Designing a nanobody against an Apatococcus ubiquitin-like protein

The target is a ubiquitin-like domain-containing protein from Apatococcus, possibly a single domain of it: MSDNEAKPETQNGEEMSEHVLASVATQDGKKLTFKVKWQAPLQKVFNAFCQRMSLNQDEVVFLHNSERLRKEQTLGEIDYDPEEVIECMQSQVGGA

The starting nanobody, numbered sequentially along its chain, is: QVQLVESGGGSVQAGGSLRLSCAASGYPVSSAFAAWFRQAPGKGDERVAVISANGRRTNYADSVKGRFTISQDNAKNTVYLQMNSLKPEDTALYYCASIGYEDEIVGDWNWGQGTQVTVSS

This is the structural model for those sequences.
């Protein structure tokens, strides 16, 4: 999907405070969906995902379009497409 | 208790149209995201359409973009999926789902029972 409205029209001036659904999946296919604001730090998503999945946040990385995400970024900054899935991958285990 | 009841499924020839309905109870549809998922035989679940709680944003899977439209009617507390230009590969069990009616970051989908759509070539 190429909806390039990461900056929604400002009819009420509150568009970045609206919620969006973000999906995060592990490599083995476990997926969770989160309701977050476009302007919220991704740290909220990472914390909730790792807590629910019993993962150590220091041992994983999150990818969007093959790029490593930082916890200080927001869904709005990365131009997140709600139809895309953020990938959670182990950072300390090499391949296979 | 949250309940979602789908209707409108059936059989149709390729190129035809169907409109699915999802009657919600136990919460206002304006308070939650709604989605339609489908599961075809031998495939995993696919989220085909999503509408935001306030109804202002919609998102679609690439496989249905331009052909399917999700909408909601707050007065009837109902979510719809208008499906046009149907193809045999759209054959699936279609599920209505809702998430986030409470102010929580992590939500589980609430699922309906599903309605079968069969598209013959």
């Amino acid at each position: 999907m190429s909806d390039n409205e990461a900056k929604p029209e400002t009819q009420n001036g509150e568009e970045m405070s609206e919620h969006v659904l973000a999906s995060v999946a592990t490599q083995d296919g476990k997926k969770l969906t989160f309701k977050v604001k476009w302007q919220a730090p991704l740290q909220k998503v990472f914390n909730a995902f790792c807590q629910r999945m019993s993962l150590n946040q220091d041992e994983v990385v999150f990818l969007h379009n093959s790029e490593r995400l930082r916890k200080e970024q927001t869904l709005g900054e990365i131009d997140y497409d709600p139809e895309e899935v953020i990938e959670c991958m182990q950072s300390q285990v090499g391949g296979a | 208790q949250v309940q979602l009841v789908e209707s409108g499924g059936g059989s149709v020839q390729a190129g035809g149209s169907l409109r699915l309905s999802c009657a919600a109870s136990g919460y206002p549809v304006s308070s939650a995201f709604a989605a339609w998922f489908r599961q075809a035989p031998g495939k995993g679940d696919e989220r085909v359409a999503v509408i935001s709680a306030n109804g202002r944003r919609t998102n679609y899977a690439d496989s249905v973009k331009g052909r399917f439209t999700i909408s909601q009617d707050n007065a009837k507390n109902t979510v719809y999926l208008q499906m046009n230009s149907l193809k045999p590969e759209d054959t699936a069990l279609y599920y209505c789902a809702s998430i986030g009616y409470e102010d929580e970051i992590v939500g589980d989908w609430n699922w309906g029972q599903g309605t079968q759509v069969t598209v013959s070539s």

All structures and binding effects here are computed, not measured, and may be mistaken.

The first trial, G107K + D108E in CDR3, ranks worse than the starting design. Originally, the binder's Gly107 only grazes target Thr33, and its Asp108 forms a salt bridge with target Arg52. The variant cannot be placed reliably on the target, so its contacts are unknown. Glutamate keeps the negative charge, which makes the long, charged lysine a plausible culprit, but the two effects cannot be separated.

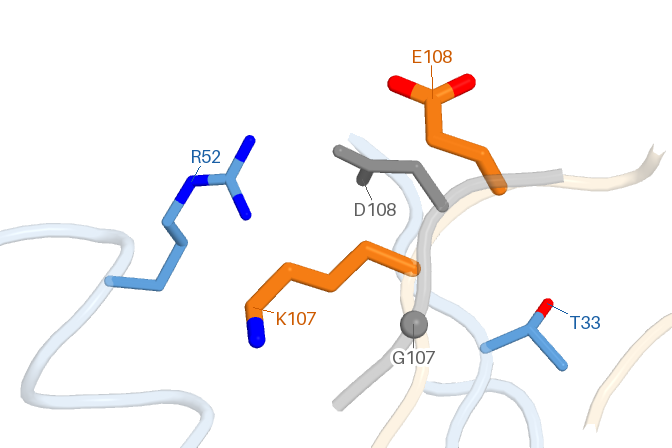
G107K + D108E near target Thr33 and Arg52, with old side chains in gray, new ones in orange and target residues in blue. Each close-up shows one of several predicted models, with close polar atoms joined by dashes; the description keeps to bonds found in a majority of the models.

With F33S + R57K, predicted binding is reduced, and the binding position becomes uncertain. The binder's Phe33, in CDR1, normally lies against target His19, Val20, Leu21 and Lys35, while Arg57 in CDR2 forms salt bridges with target Glu15 and Glu18. Serine is probably too small to replace the ring, and lysine, though still positive, offers fewer hydrogen-bonding options than arginine.

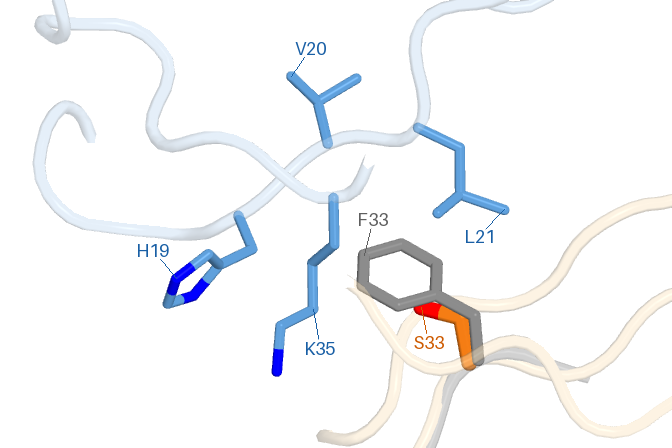
F33S laid onto the earlier design's pose, beside target His19, Val20, Leu21 and Lys35.

G55S + G107V makes the modelled interaction stronger, and this design becomes the current lead. CDR2 position 55 has no lasting contact before or after. Val107, however, forms a backbone-to-backbone hydrogen bond with target Thr33 and rests against Thr33, Phe34 and Lys35. Valine favors an extended backbone, which may help CDR3 pair with this target strand. Framework Arg47 also gains a salt bridge with target Glu83. The binder gives up the Gly100 backbone bond to target Lys35 and the Asp108 salt bridge to target Arg52, so neither appears essential.

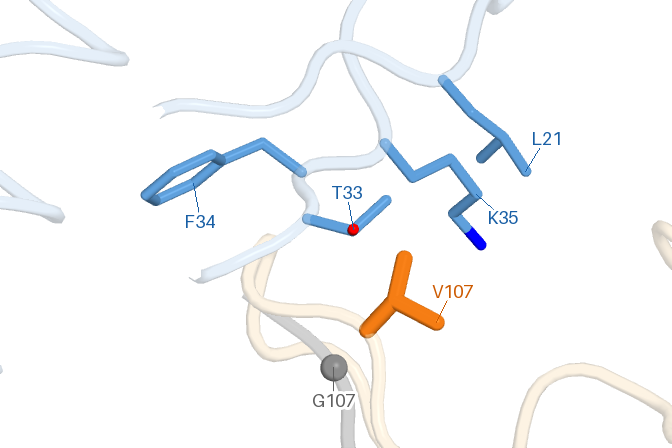
G107V with target Leu21, Thr33, Phe34 and Lys35.

For V50W + R56L, both in CDR2, predicted affinity is much lower than for the current lead. The binder's Val50 only brushes target Leu21, and Arg56 forms salt bridges with target Glu14 and Glu18. No dependable complex emerges for the variant. Leucine cannot pair with those acidic residues, and tryptophan may be too bulky for its site.

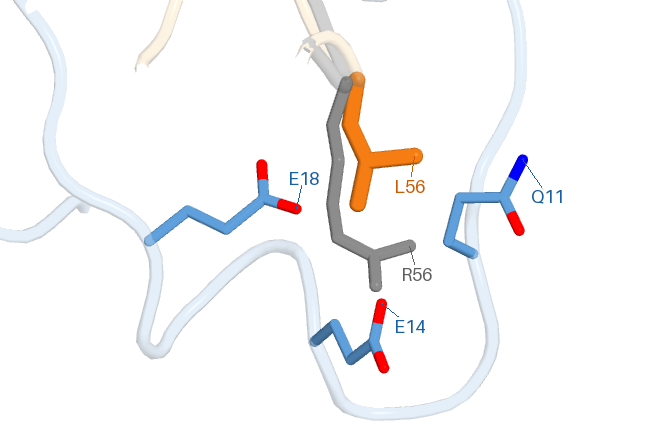
R56L laid onto the earlier design's pose, near target Gln11, Glu14 and Glu18.

The pair S52N + Y101F is predicted to be advantageous and is carried forward. Neither old residue holds a persistent contact. Now Asn52 in CDR2 hydrogen-bonds to the backbone of target His19, perhaps because its amide reaches farther than a serine hydroxyl, and Phe101 in CDR3 bonds through its backbone to target Lys35. The binder's Asp103 gains a backbone bond to Lys35 too, and Ser55 settles against target Glu18, although Arg57 loses its salt bridge with Glu15. Either substitution could account for the gain.

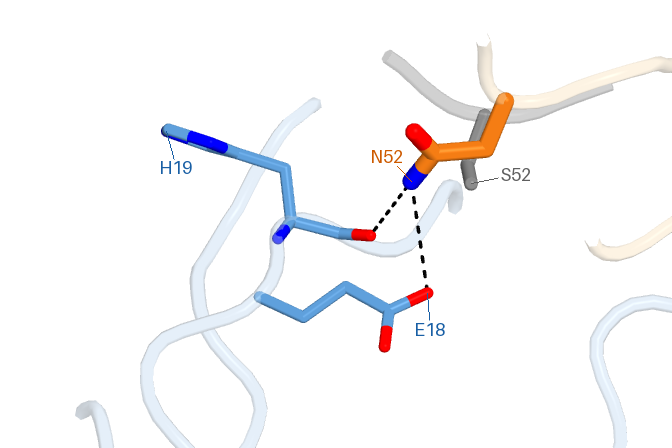
S52N beside target Glu18 and His19.

T58S + D103F ranks far worse and leaves the binder without a well-defined position. In the current lead, Thr58 in CDR2 makes no consistent contact, and Asp103 in CDR3 bonds to target Lys35 through its backbone. Phenylalanine has the same backbone atoms, so any harm from it may be indirect, such as a change in loop shape when a small acid gives way to a large nonpolar ring.

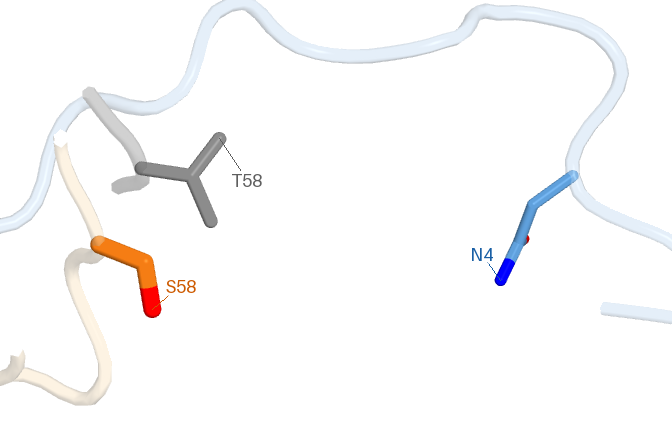
T58S near target Asn4.

Predicted binding improves with V106I alone, giving a new current lead. In CDR3, Val106 contacts target Phe34, whereas Ile106 also reaches Leu32, Ala48 and Arg52. Isoleucine keeps valine's branched shape and adds one carbon, which seems to fill more of the space between the target's strand and helix. Because nothing else is substituted, the gain belongs to this position.

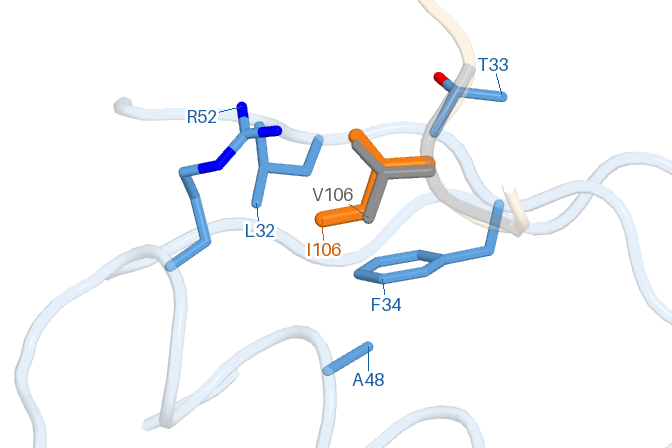
V106I among target Leu32, Thr33, Phe34, Ala48 and Arg52.

The modelled interaction gets much weaker with T58Y + I106W, and no trustworthy arrangement is found. The binder's Thr58 has only a glancing contact with target Glu5, while Ile106 fills the space just described. A site that suits isoleucine may have no room for tryptophan's rigid double ring, though the tyrosine could also contribute.

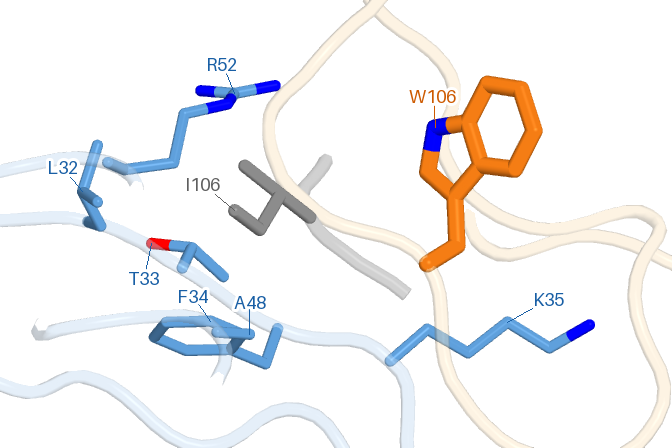
I106W with target Leu32, Thr33, Phe34, Lys35, Ala48 and Arg52.

F33I + N59E is predicted to be severely damaging, again with no reliable placement. Isoleucine is hydrophobic but lacks the flat face that the binder's Phe33 presents to target His19, Val20, Leu21 and Lys35. Asn59 in CDR2 sits against target Pro82 and Glu83, so a glutamate there could also be repelled by like charge.

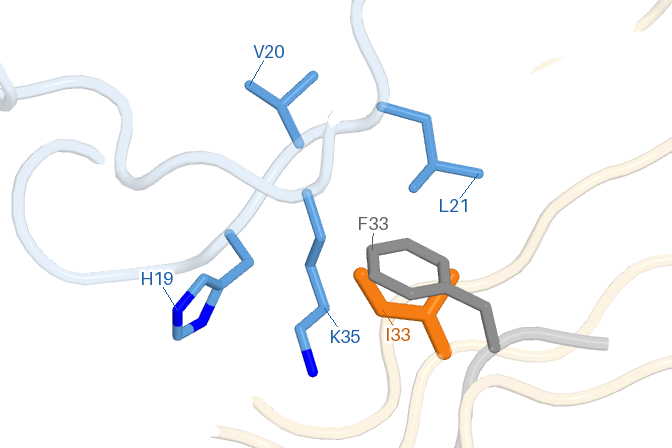
F33I beside target His19, Val20, Leu21 and Lys35.

In CDR3, G100P + F101L lowers predicted affinity. Pro100 makes a backbone hydrogen bond to target Lys35, which Gly100 only skims. Leu101, meanwhile, loses the bond that Phe101 makes to the same residue and is only in faint contact with it and target His19. The bond has in effect moved along the loop. Proline's rigidity or the missing ring might make that a poor exchange.

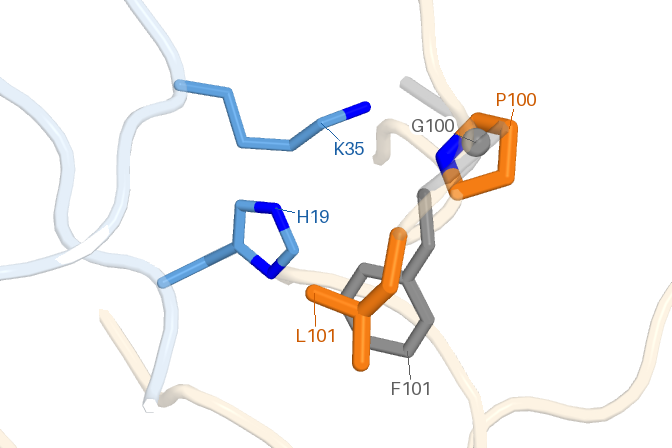
G100P + F101L near target His19 and Lys35.

The next trial, T58H + N59Y, ranks worse than the current lead. His58 loses the binder's marginal contact with target Glu5, and Tyr59 keeps the contact with target Pro82 but not Glu83. The binder's Ile99 gains contact with target Leu21, evidently without making up the difference. Compact asparagine may fit this target loop better than a large ring.

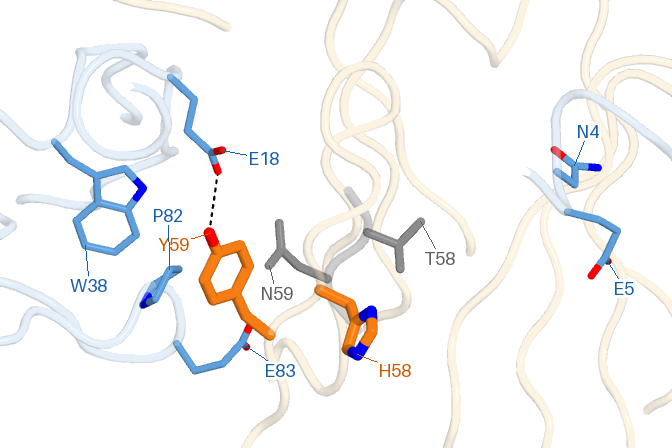
T58H + N59Y with target Asn4, Glu5, Glu18, Trp38, Pro82 and Glu83.

D103L on its own sharply reduces predicted binding. The backbone bond from the binder's Asp103 to target Lys35 disappears, and Leu103 finds no stable contact, although Asn52 gains a hydrogen bond to target Glu18. This isolates position 103 as important and fits the earlier phenylalanine result. Aspartate may help hold the loop's shape or complement the positive charge of Lys35, and neither nonpolar replacement supplies that chemistry.

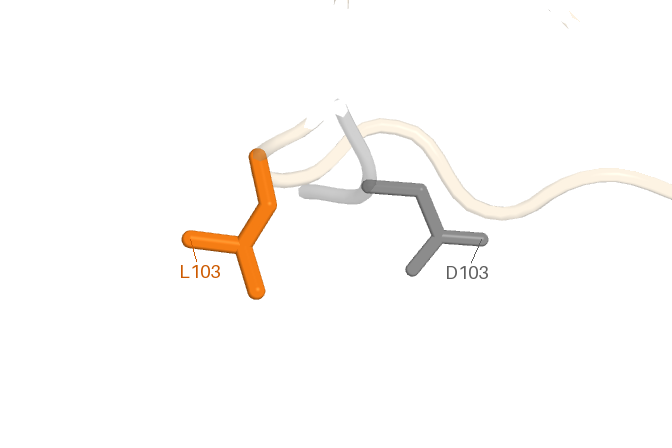
D103L, with the old binder laid onto the new pose and no target residue close enough to draw.

With R57S + I99L, the modelled interaction is far weaker. In the current lead, the binder's Arg57 touches target Pro8 and forms salt bridges with Glu18 and, once again, Glu15. Ser57 manages only a hydrogen bond to Glu18. Leu99 in CDR3 makes fuller contact with target Lys35 than Ile99 does, Asn52 bonds to Glu18 and Gly100 to Lys35, while Ile106 loses target Leu32. Removing a positive charge from an acidic patch is the likeliest cause, though it is not tested alone.

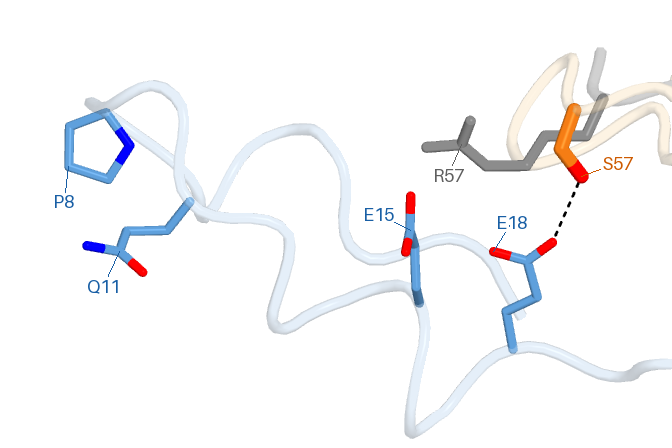
R57S near target Pro8, Gln11, Glu15 and Glu18.

Predicted affinity is much lower for N59D + G100L. The binder's Asp59 loses target Glu83 and hardly reaches Pro82, as might be expected of an acid beside another acid. Leu100 contacts target Lys35 no better than glycine does. Although Ile99 gains target Leu21, Phe101 loses its bond to Lys35 and Val107 its contact with Phe34, suggesting that CDR3 is disturbed as well.

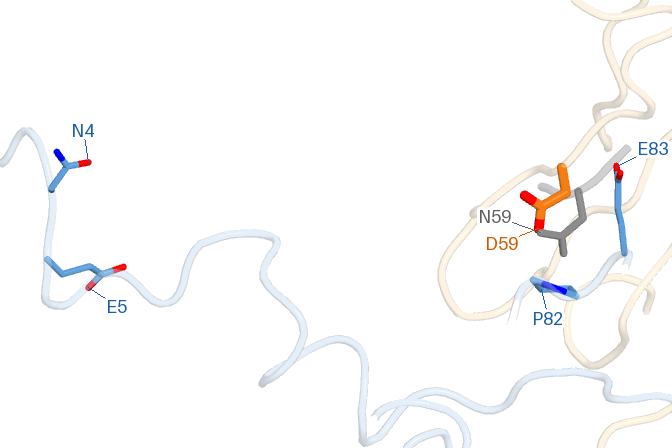
N59D with target Asn4, Glu5, Pro82 and Glu83.

T58N + I105Q ranks far worse, and its binding position is unresolved. The binder's Thr58 makes little contact, but Ile105 in CDR3 nestles against target Phe34, Val36, Lys44 and Ala48 and pairs its backbone with that of Lys35. A polar glutamine is probably a poor match for this largely nonpolar surface.

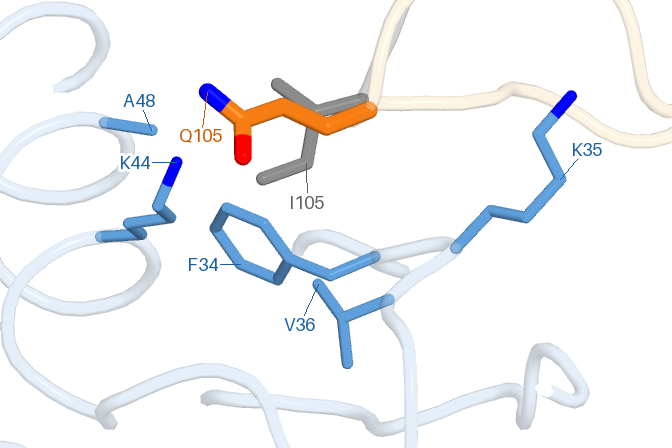
I105Q among target Phe34, Lys35, Val36, Lys44 and Ala48.

G100R + I105G greatly weakens the modelled interaction. Gly105 keeps the backbone bond with target Lys35 but loses all of isoleucine's side-chain packing, and Arg100 remains only marginally in touch with Lys35. The binder's Glu104 gains a hydrogen bond to target His19 and a salt bridge with Lys35, and Ile99 gains Leu21. These additions apparently cannot replace the hydrophobic contact, although arginine may carry its own cost.

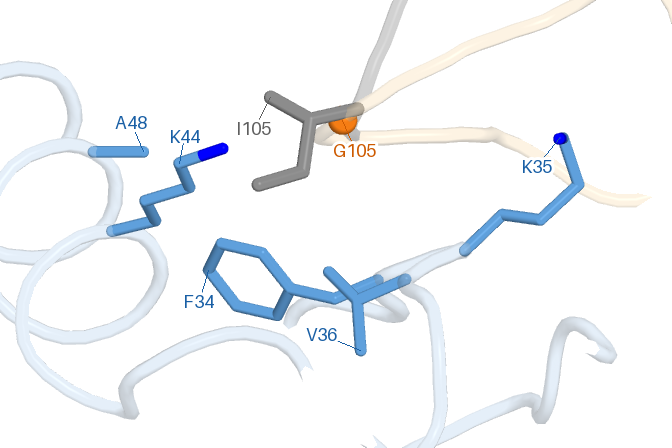
I105G among target Phe34, Lys35, Val36, Lys44 and Ala48.

A53G + E104D improves predicted binding and becomes the current lead. CDR2 position 53 makes no regular contact in either form. In CDR3, Asp104 loses the backbone bond that Glu104 makes to target Lys35, and Ile105 loses contact with target Ala48. The contacts do not explain this gain.

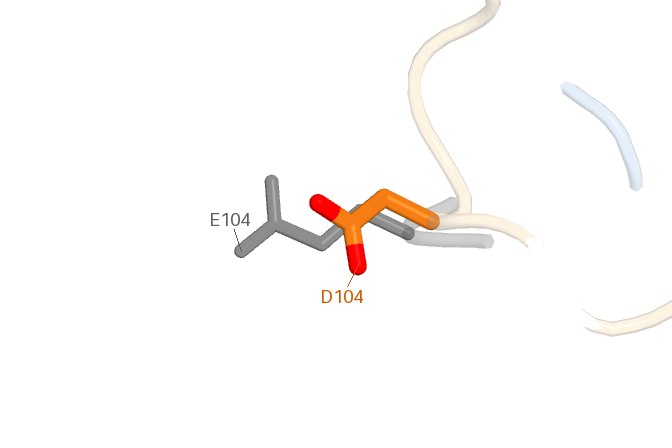
E104D, with no target residue close enough to draw.

F33Y + N59Y is predicted to be very damaging. The binder's Tyr33 keeps phenylalanine's contacts and adds a hydrogen bond to the backbone of target His19, but Asn52 loses its own bond to that backbone, and Ser55 loses one to target Glu18. The new hydroxyl may displace Asn52. Tyr59 again touches target Pro82 without Glu83, so either substitution could be responsible.

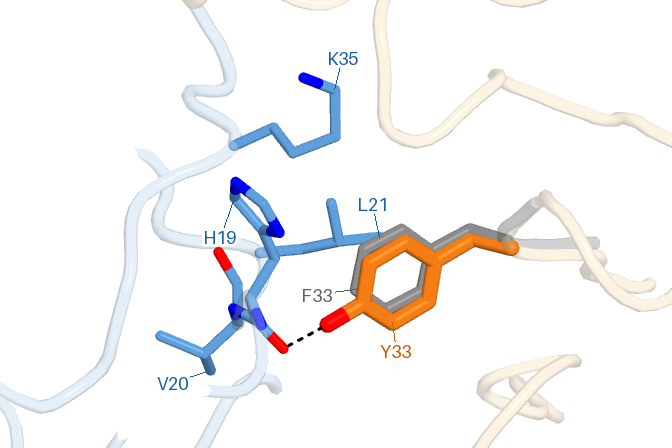
F33Y beside target His19, Val20, Leu21 and Lys35.

The best design overall carries S52N + A53G + G55S + Y101F + E104D + V106I + G107V. It ranks far better than the start, and its interface is predicted with confidence: QVQLVESGGGSVQAGGSLRLSCAASGYPVSSAFAAWFRQAPGKGDERVAVINGNSRRTNYADSVKGRFTISQDNAKNTVYLQMNSLKPEDTALYYCASIGFEDDIIVDWNWGQGTQVTVSS

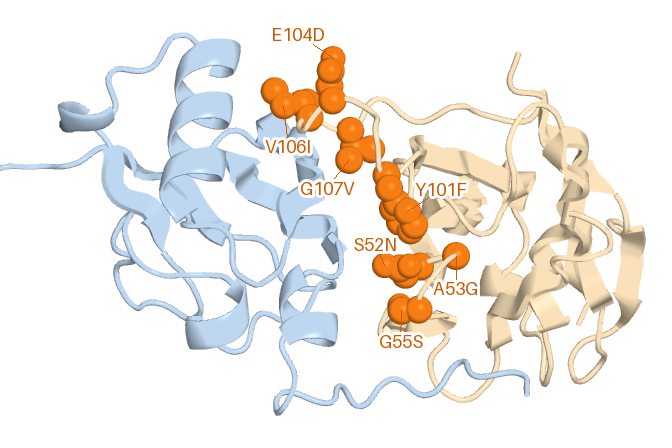
The whole final complex, with the target in pale blue, the binder in pale orange and side chains that differ from the start as orange spheres.

The predictions favor a CDR3 that pairs with the target strand from Thr33 to Lys35, using backbone bonds from binder positions 101, 103, 105 and 107. They favor branched hydrophobic side chains along that strand: Ile105 against target Phe34, Val36 and Lys44, Ile106 against Phe34, Ala48 and Arg52, and Val107 against Thr33, Phe34 and Lys35. Aspartate is preferred at 103. The target's His19 to Leu21 stretch suits the binder's aromatic Phe33, Phe101 and Trp109, with Asn52 bonding to the His19 backbone. Target Glu15 and Glu18 suit Arg57, helped by Ser55 at Glu18, while Pro82 and Glu83 suit Arg47 and a neutral Asn59.

The predictions argue against nonpolar replacements for Asp103, glycine or glutamine at 105, tryptophan at 106, acids or tyrosine at 59, and replacing Phe33 or the arginines at 56 and 57. Only the preferences at 103 and for isoleucine over valine at 106 rest on single substitutions, so the others are less certain.